A binder for this site on the DUF3887 domain-containing protein from Lachnospiraceae had to cover methionine, leucine and threonine side chains spread across beta strands while accommodating the lysines and glutamates beside them. All structures were computed rather than measured, as was every judgment of whether a swap raised, lowered or preserved binding.

Target: MRKNSFMKKLTAFILAGMLLLLTGCQGKLSDKFDEEEVKNAAKDIVTQVNEGNVESVYNDIFSPVMKNAIALETLQENLSYTLDKVGAFDSFEKIEVAGTKDKDTGTEYATVMVLAKYEEGKAMFTVSFDEDMKCAGFFIK

Starting minibinder, 67 residues: EELSAPERIERFVEEFLRDQGDEEALAKFQFRLSREGNPSMSALFRLIAEAFKESKSDDDDFVFFFP

Modelled complex:
Amino acid sequence: MRKNSFMKKLTAFILAGMLLLLTGCQGKLSDKFDEEEVKNAAKDIVTQVNEGNVESVYNDIFSPVMKNAIALETLQENLSYTLDKVGAFDSFEKIEVAGTKDKDTGTEYATVMVLAKYEEGKAMFTVSFDEDMKCAGFFIK
Amino acid sequence: EELSAPERIERFVEEFLRDQGDEEALAKFQFRLSREGNPSMSALFRLIAEAFKESKSDDDDFVFFFP
């Protein structure tokens, strides 16, 4: 399917506006984000984490809020605890994306859930991006 | 025909919990969803966080930031 966000934005704004009014628009990804860009960014984070490049993700991609919330060493320990159990990375099994919003400020995020398959199990990564495409939320299960 | 974002996320989480064999976490997640009705995305991710913490005893060290 071809995505031309400008042309689709103009034509789809009229039609999508009607659909949003009729079908409910909760969780729709904000126009501030590109769906394919946020999906690829989340997969890149997972790939870097799987390759042991956690410090680069932390230093270069985590937002200031995330850096204040968790220290690099703690992030490394938590990721190792989970990922040491599952073995080598195999593939991305499923990815879903939604728009989320801070209920207090109204700040919009792109939240991506990535199911990664490994040799000995699976891990679900949840990654939120702010408008600067910095990681503003991170969870692994 | 096309599922909404909350519906896709809900099913994704249910499939994951089922695949992991976390029947108690799955049942609690489904019950809490039924009590919320049509939860906001913030409420949905709060319920997801609760379900994920209940399925792991050692996950207290993770930071979970979602609006």
């Amino acid at each position: 399917m071809r995505k031309n966000s400008f042309m689709k934005k103009l034509t789809a704004f009229i039609l999508a506006g009607m659909l949003l009014l009729l079908t409910g628009c909760q969780g729709k990804l904000s126009d501030k984000f590109d769906e394919e860009e946020v999906k690829n960014a989340a997969k890149d984070i997972v790939t870097q984490v799987n390759e042991g490049n956690v410090e680069s993700v932390y230093n270069d991609i985590f937002s200031p809020v995330m850096k204040n919330a968790i220290a690099l060493e703690t992030l490394q320990e938590n990721l190792s605890y989970t990922l040491d159990k599952v073995g080598a990375f195999d593939s991305f099994e499923k990815i879903e994306v939604a728009g989320t919003k801070d209920k207090d400020t109204g700040t919009e995020y792109a939240t991506v859930m990535v199911l990664a398959k490994y040799e000995e199990g699976k891990a679900m990564f949840t990654v939120s991006f702010d408008e600067d495409m910095k990681c503003a939320g991170f969870f692994i299960k | 025909e096309e599922l909404s974002a909350p519906e896709r996320i809900e099913r994704f989480v249910e499939e994951f919990l089922r695949d992991q064999g976390d029947e108690e976490a799955l049942a609690k997640f489904q019950f809490r969803l039924s009590r919320e009705g049509n939860p906001s995305m913030s409420a949905l991710f709060r319920l997801i966080a609760e379900a994920f913490k209940e399925s792991k005893s050692d996950d207290d060290d993770f930071v979970f930031f979602f609006p």

The binder laid its first and third helices against the strands and added contacts through a phenylalanine-rich tail. It served as the initial reference, the best design so far, on which each variant was built and against which it was judged.

With F to Y at position 12 and F to M at position 65, the binder ranked far below the reference in predicted binding. Binder F12, in the first helix, had rested on target M113, L115 and M124, and tail residue F65 on target M66 and A69. A hydroxyl may have suited the first patch poorly, but the variant could not be placed reliably.

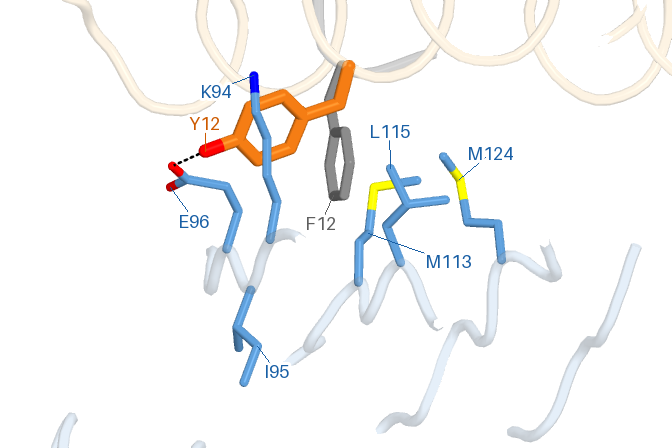
F to Y at position 12 near target M113, L115 and M124, with the old side chain gray, the new orange and target residues blue. The close-ups each come from a single predicted structure, whose polar contacts are dashed; the text counts only contacts that most of the models share.

Due to M to R at position 41 and F to Y at position 45, the modelled interaction was severely undermined. These third-helix positions had covered target Q26, G27, T100, T111 and M113. No trustworthy complex emerged, so a penalty for burying polar groups was only a guess.

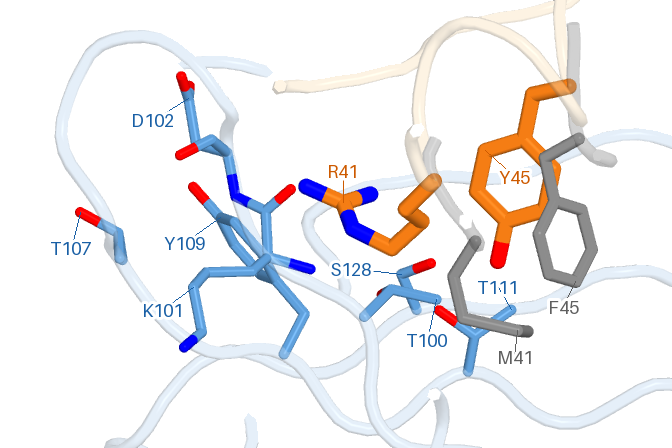
M to R at position 41 and F to Y at position 45, overlaid on the earlier pose near target T100 and T111.

Introduced together, I to F at position 9 and F to L at position 12 improved predicted binding. Binder I9 had touched only target M113, whereas the ring also reached E96, V97, A98 and T111. Binder L12 kept its predecessor's partners. Broader coverage plausibly explained the gain, though neither swap was isolated, and both entered the reference.

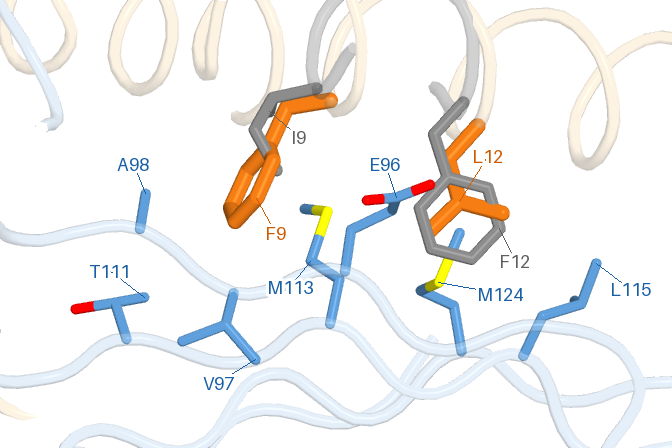
I to F at position 9 and F to L at position 12, near target E96, A98 and M113.

The predicted effect of R to S at position 8 and D to Y at position 19 was much weaker binding. These first-helix swaps removed salt bridges to target E96 and K122 and a hydrogen bond to the target's V97 backbone. The binder shifted, perhaps for want of these polar anchors.

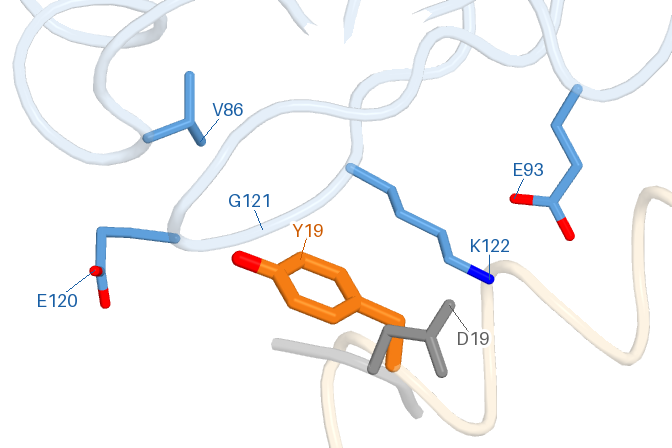
D to Y at position 19, near target E93, G121 and K122.

With M to F at position 41 and F to I at position 52, predicted binding fell far below the reference. Binder M41 had lain against target G27, A98 and T100, and binder F52 against target F139 and K141. Both positions stayed hydrophobic, suggesting a problem of shape, but no dependable structure showed it.

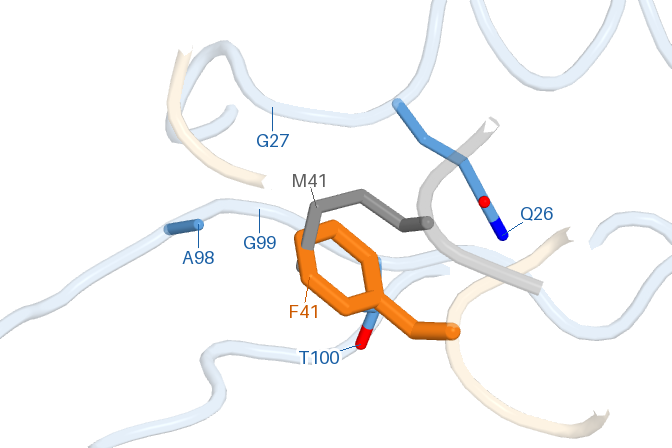
M to F at position 41, near target G27, A98 and T100.

After S to T at position 4 and F to I at position 9, the computed interaction was essentially undisturbed. Position 4 made no lasting contact either way. Binder I9 retreated to target M113 alone, while binder F45 regained target T100 and M113, possibly compensating. The reference kept F9.

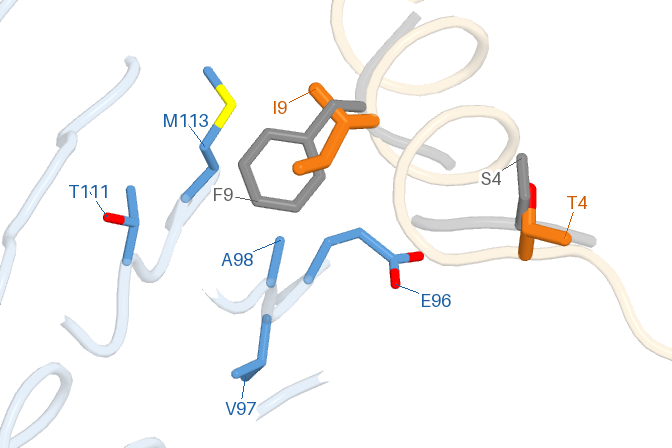
S to T at position 4 and F to I at position 9, with target A98, T111 and M113.

Introduced into this binder, F to Y at position 16 and A to R at position 49 were about neutral for predicted binding. Binder Y16 stayed on target L115 and M124, left K122 and hydrogen-bonded to the K141 backbone, perhaps an even trade. Position 49 had no consistent partner, and neither swap was kept.

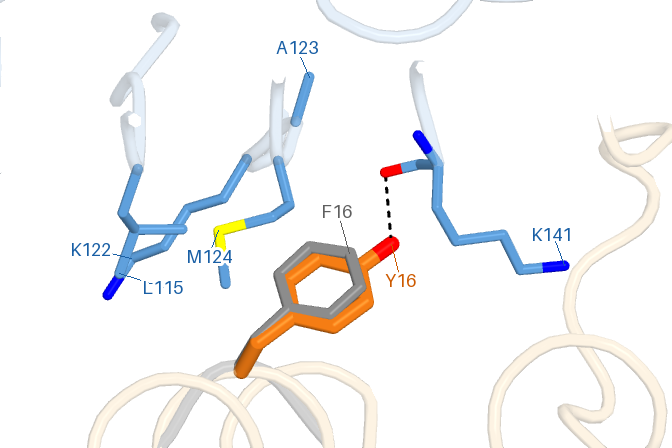
F to Y at position 16, near target L115, M124 and K141.

The expected effect of F to I at position 9 and F to L at position 45 was weaker binding. Binder I9 again reached only target M113, while position 45 exchanged target T111 and T126 for T100. Since I9 had been tolerated alongside F45, losing both rings probably left too little covering the strands.

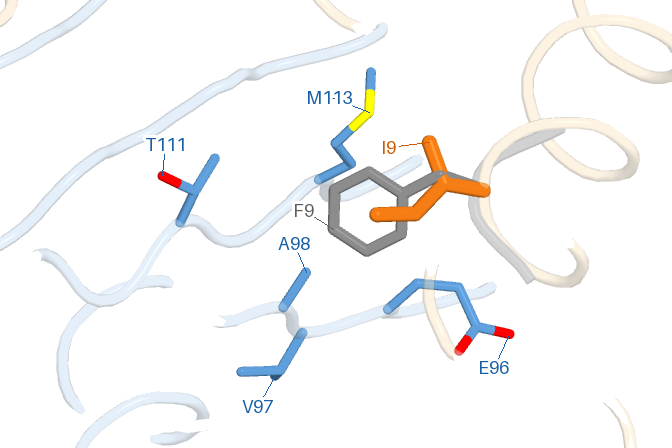
F to I at position 9, near target V97, T111 and M113.

With F to Y at position 45 and D to E at position 58, the variant ranked below the reference in modelled binding. Binder Y45 kept target T111 but lost T126, while binder E58 gained a salt bridge to target K85. Both variants containing Y45 had now suffered, hinting that its hydroxyl was unwelcome.

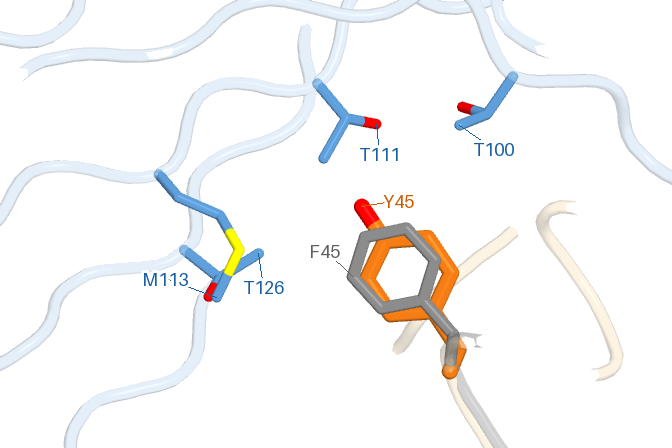
F to Y at position 45, near target T111 and T126.

Due to F to P at position 64 and F to P at position 66, the predicted interaction was reinforced. Binder P64 left target M66 and only grazed F138 and F139. Binder P66 kept target T126 and G137, trading S128 for F138 and F139. Proline restricts the backbone and may have settled the tail against the strands. Both swaps joined the reference.

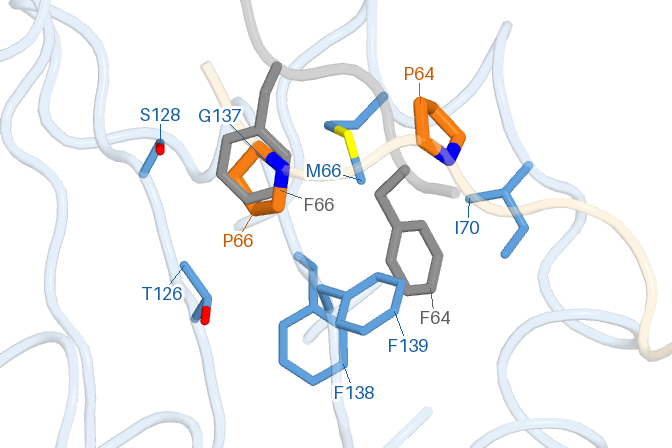
F to P at positions 64 and 66, near target T126, G137, F138 and F139.

Introduced into this new reference, F to Y at position 16 and D to G at position 60 were a setback for predicted binding. Binder Y16 bonded to the backbone of target K141, but the binder shifted, and its F45, F52 and P66 lost target T100, M124 and T126, respectively. Position 60 remained peripheral, although glycine may have loosened the tail.

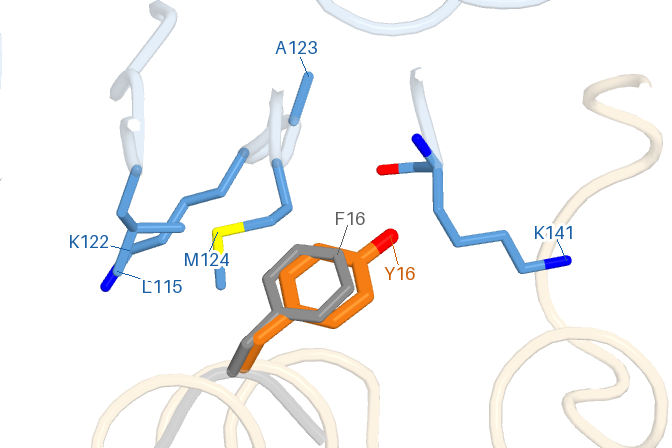
F to Y at position 16, beside target K122, M124 and K141.

The computed effect of F to I at position 9 and F to Y at position 16 was weaker binding. Position 9 kept only target M113, and binder P66 lost target T126 and F138. The tyrosine's hydrogen bond apparently could not repay the lost packing.

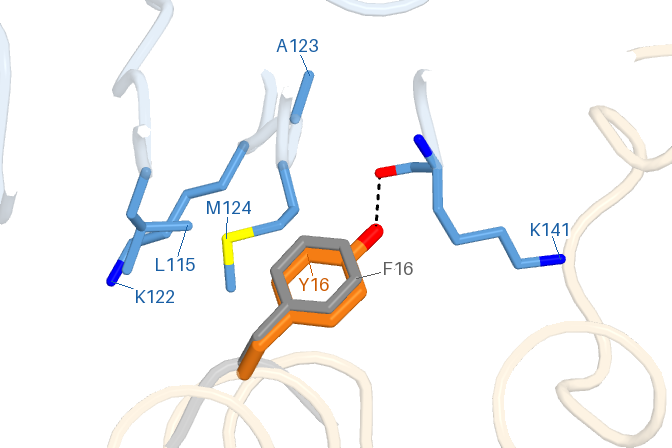
F to Y at position 16, with target L115, A123 and K141.

With F to Y at position 16 and A to R at position 49, predicted binding dropped below the reference. Binder Y16 added its hydrogen bond and R49 still lacked a partner, but binder F52 lost target M124, and binder P66 lost target F138 and F139. This pair had been neutral before the prolines arrived, so its cost seemed to depend on the tail.

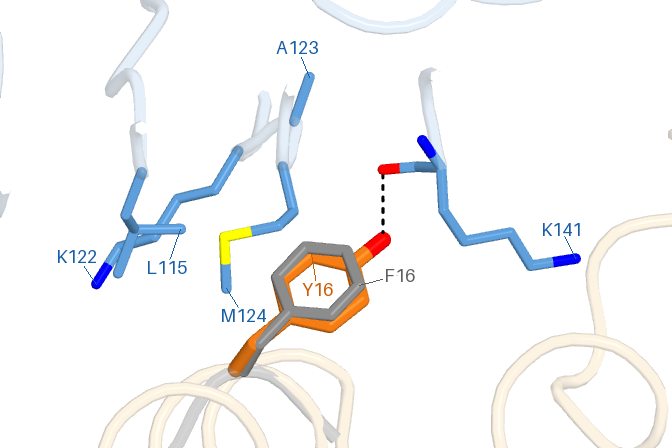
F to Y at position 16, among target L115, K122 and M124.

Due to S to T at position 4 and F to Y at position 16, the modelled interaction was undermined. Binder T4 held no steady contact, and Y16 again bonded to target K141. The binder shifted, losing tail contacts with target I70 and T126. Every Y16 variant of this reference had cost P66 some packing, making tyrosine the likelier cause.

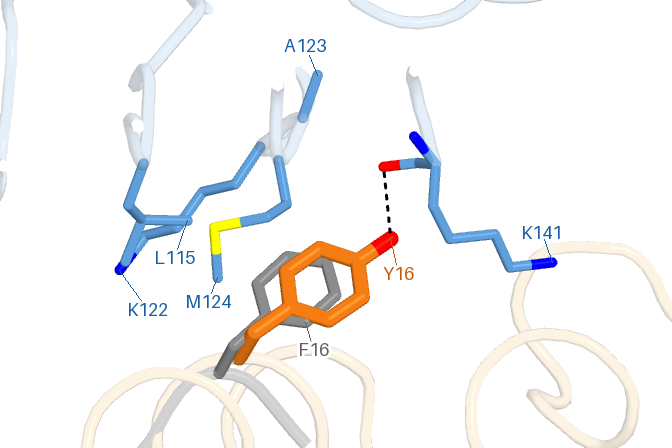
F to Y at position 16 near target M124 and K141, with the old binder overlaid on the new pose.

Introduced together, R to E at position 8 and D to Q at position 19 were roughly neutral for predicted binding. The binder sat differently, with its E8 paired to target K94 instead of E96 and its Q19 merely brushing target K122. One salt bridge may have substituted for those lost. The reference was unchanged.

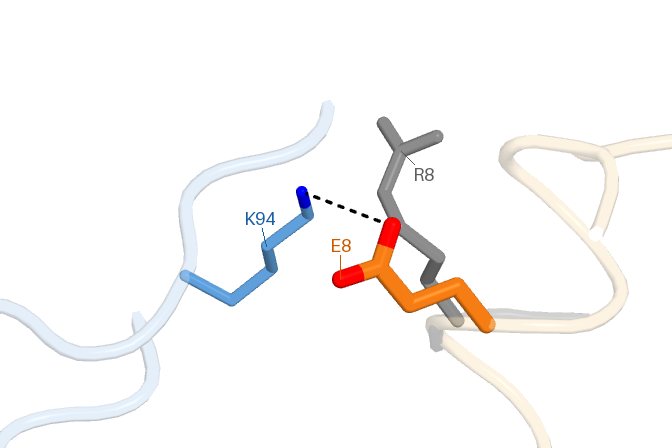
R to E at position 8 near target K94, with the old binder overlaid on the new pose.

The predicted effect of A to L at position 5 and R to Y at position 8 was weaker binding. Binder L5 added target A98, while binder Y8 hydrogen-bonded to target E96 but gave up the salt bridge and the V97 backbone bond. The binder moved and its L12 lost target E96 and L115, which probably outweighed the gains.

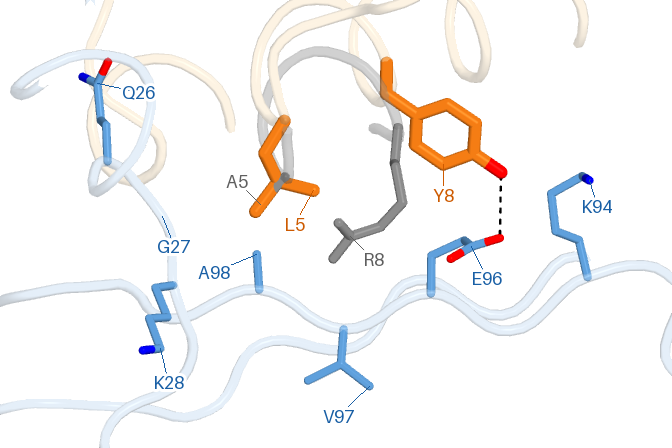
A to L at position 5 and R to Y at position 8, near target G27, E96 and A98.

The best design overall carried F9, L12, P64 and P66 and was predicted to bind better than the start: EELSAPERFERLVEEFLRDQGDEEALAKFQFRLSREGNPSMSALFRLIAEAFKESKSDDDDFVPFPP

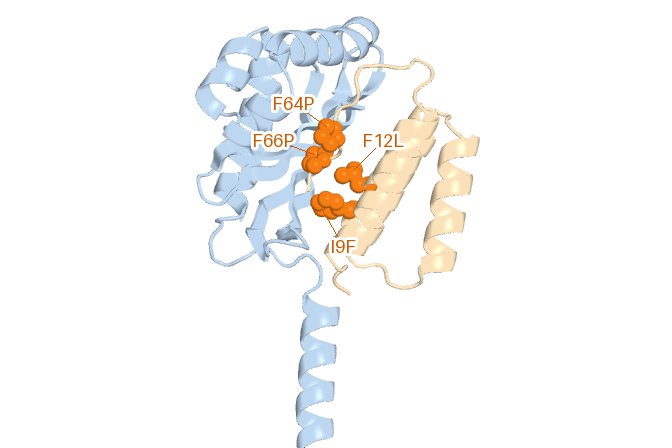
The final complex, with the target pale blue, the binder pale orange and side chains that differ from the start as orange spheres.

The predictions favored broad nonpolar coverage of the strands, although paired swaps left individual contributions uncertain. That meant phenylalanine at binder positions 9 and 45 around target T111, binder L12 and F16 over target L115 and M124, binder M41 by target G27 and T100, and binder F52 against target F139 and K141. They also favored a charge at binder position 8 that could pair with target E96 or K94, and prolines at binder positions 64 and 66 near target F138 and F139. The swaps to avoid appeared to be tyrosine at binder positions 12 and 45, tyrosine at 16 alongside the proline tail, an uncharged residue at 8, and removal of the rings at both 9 and 45.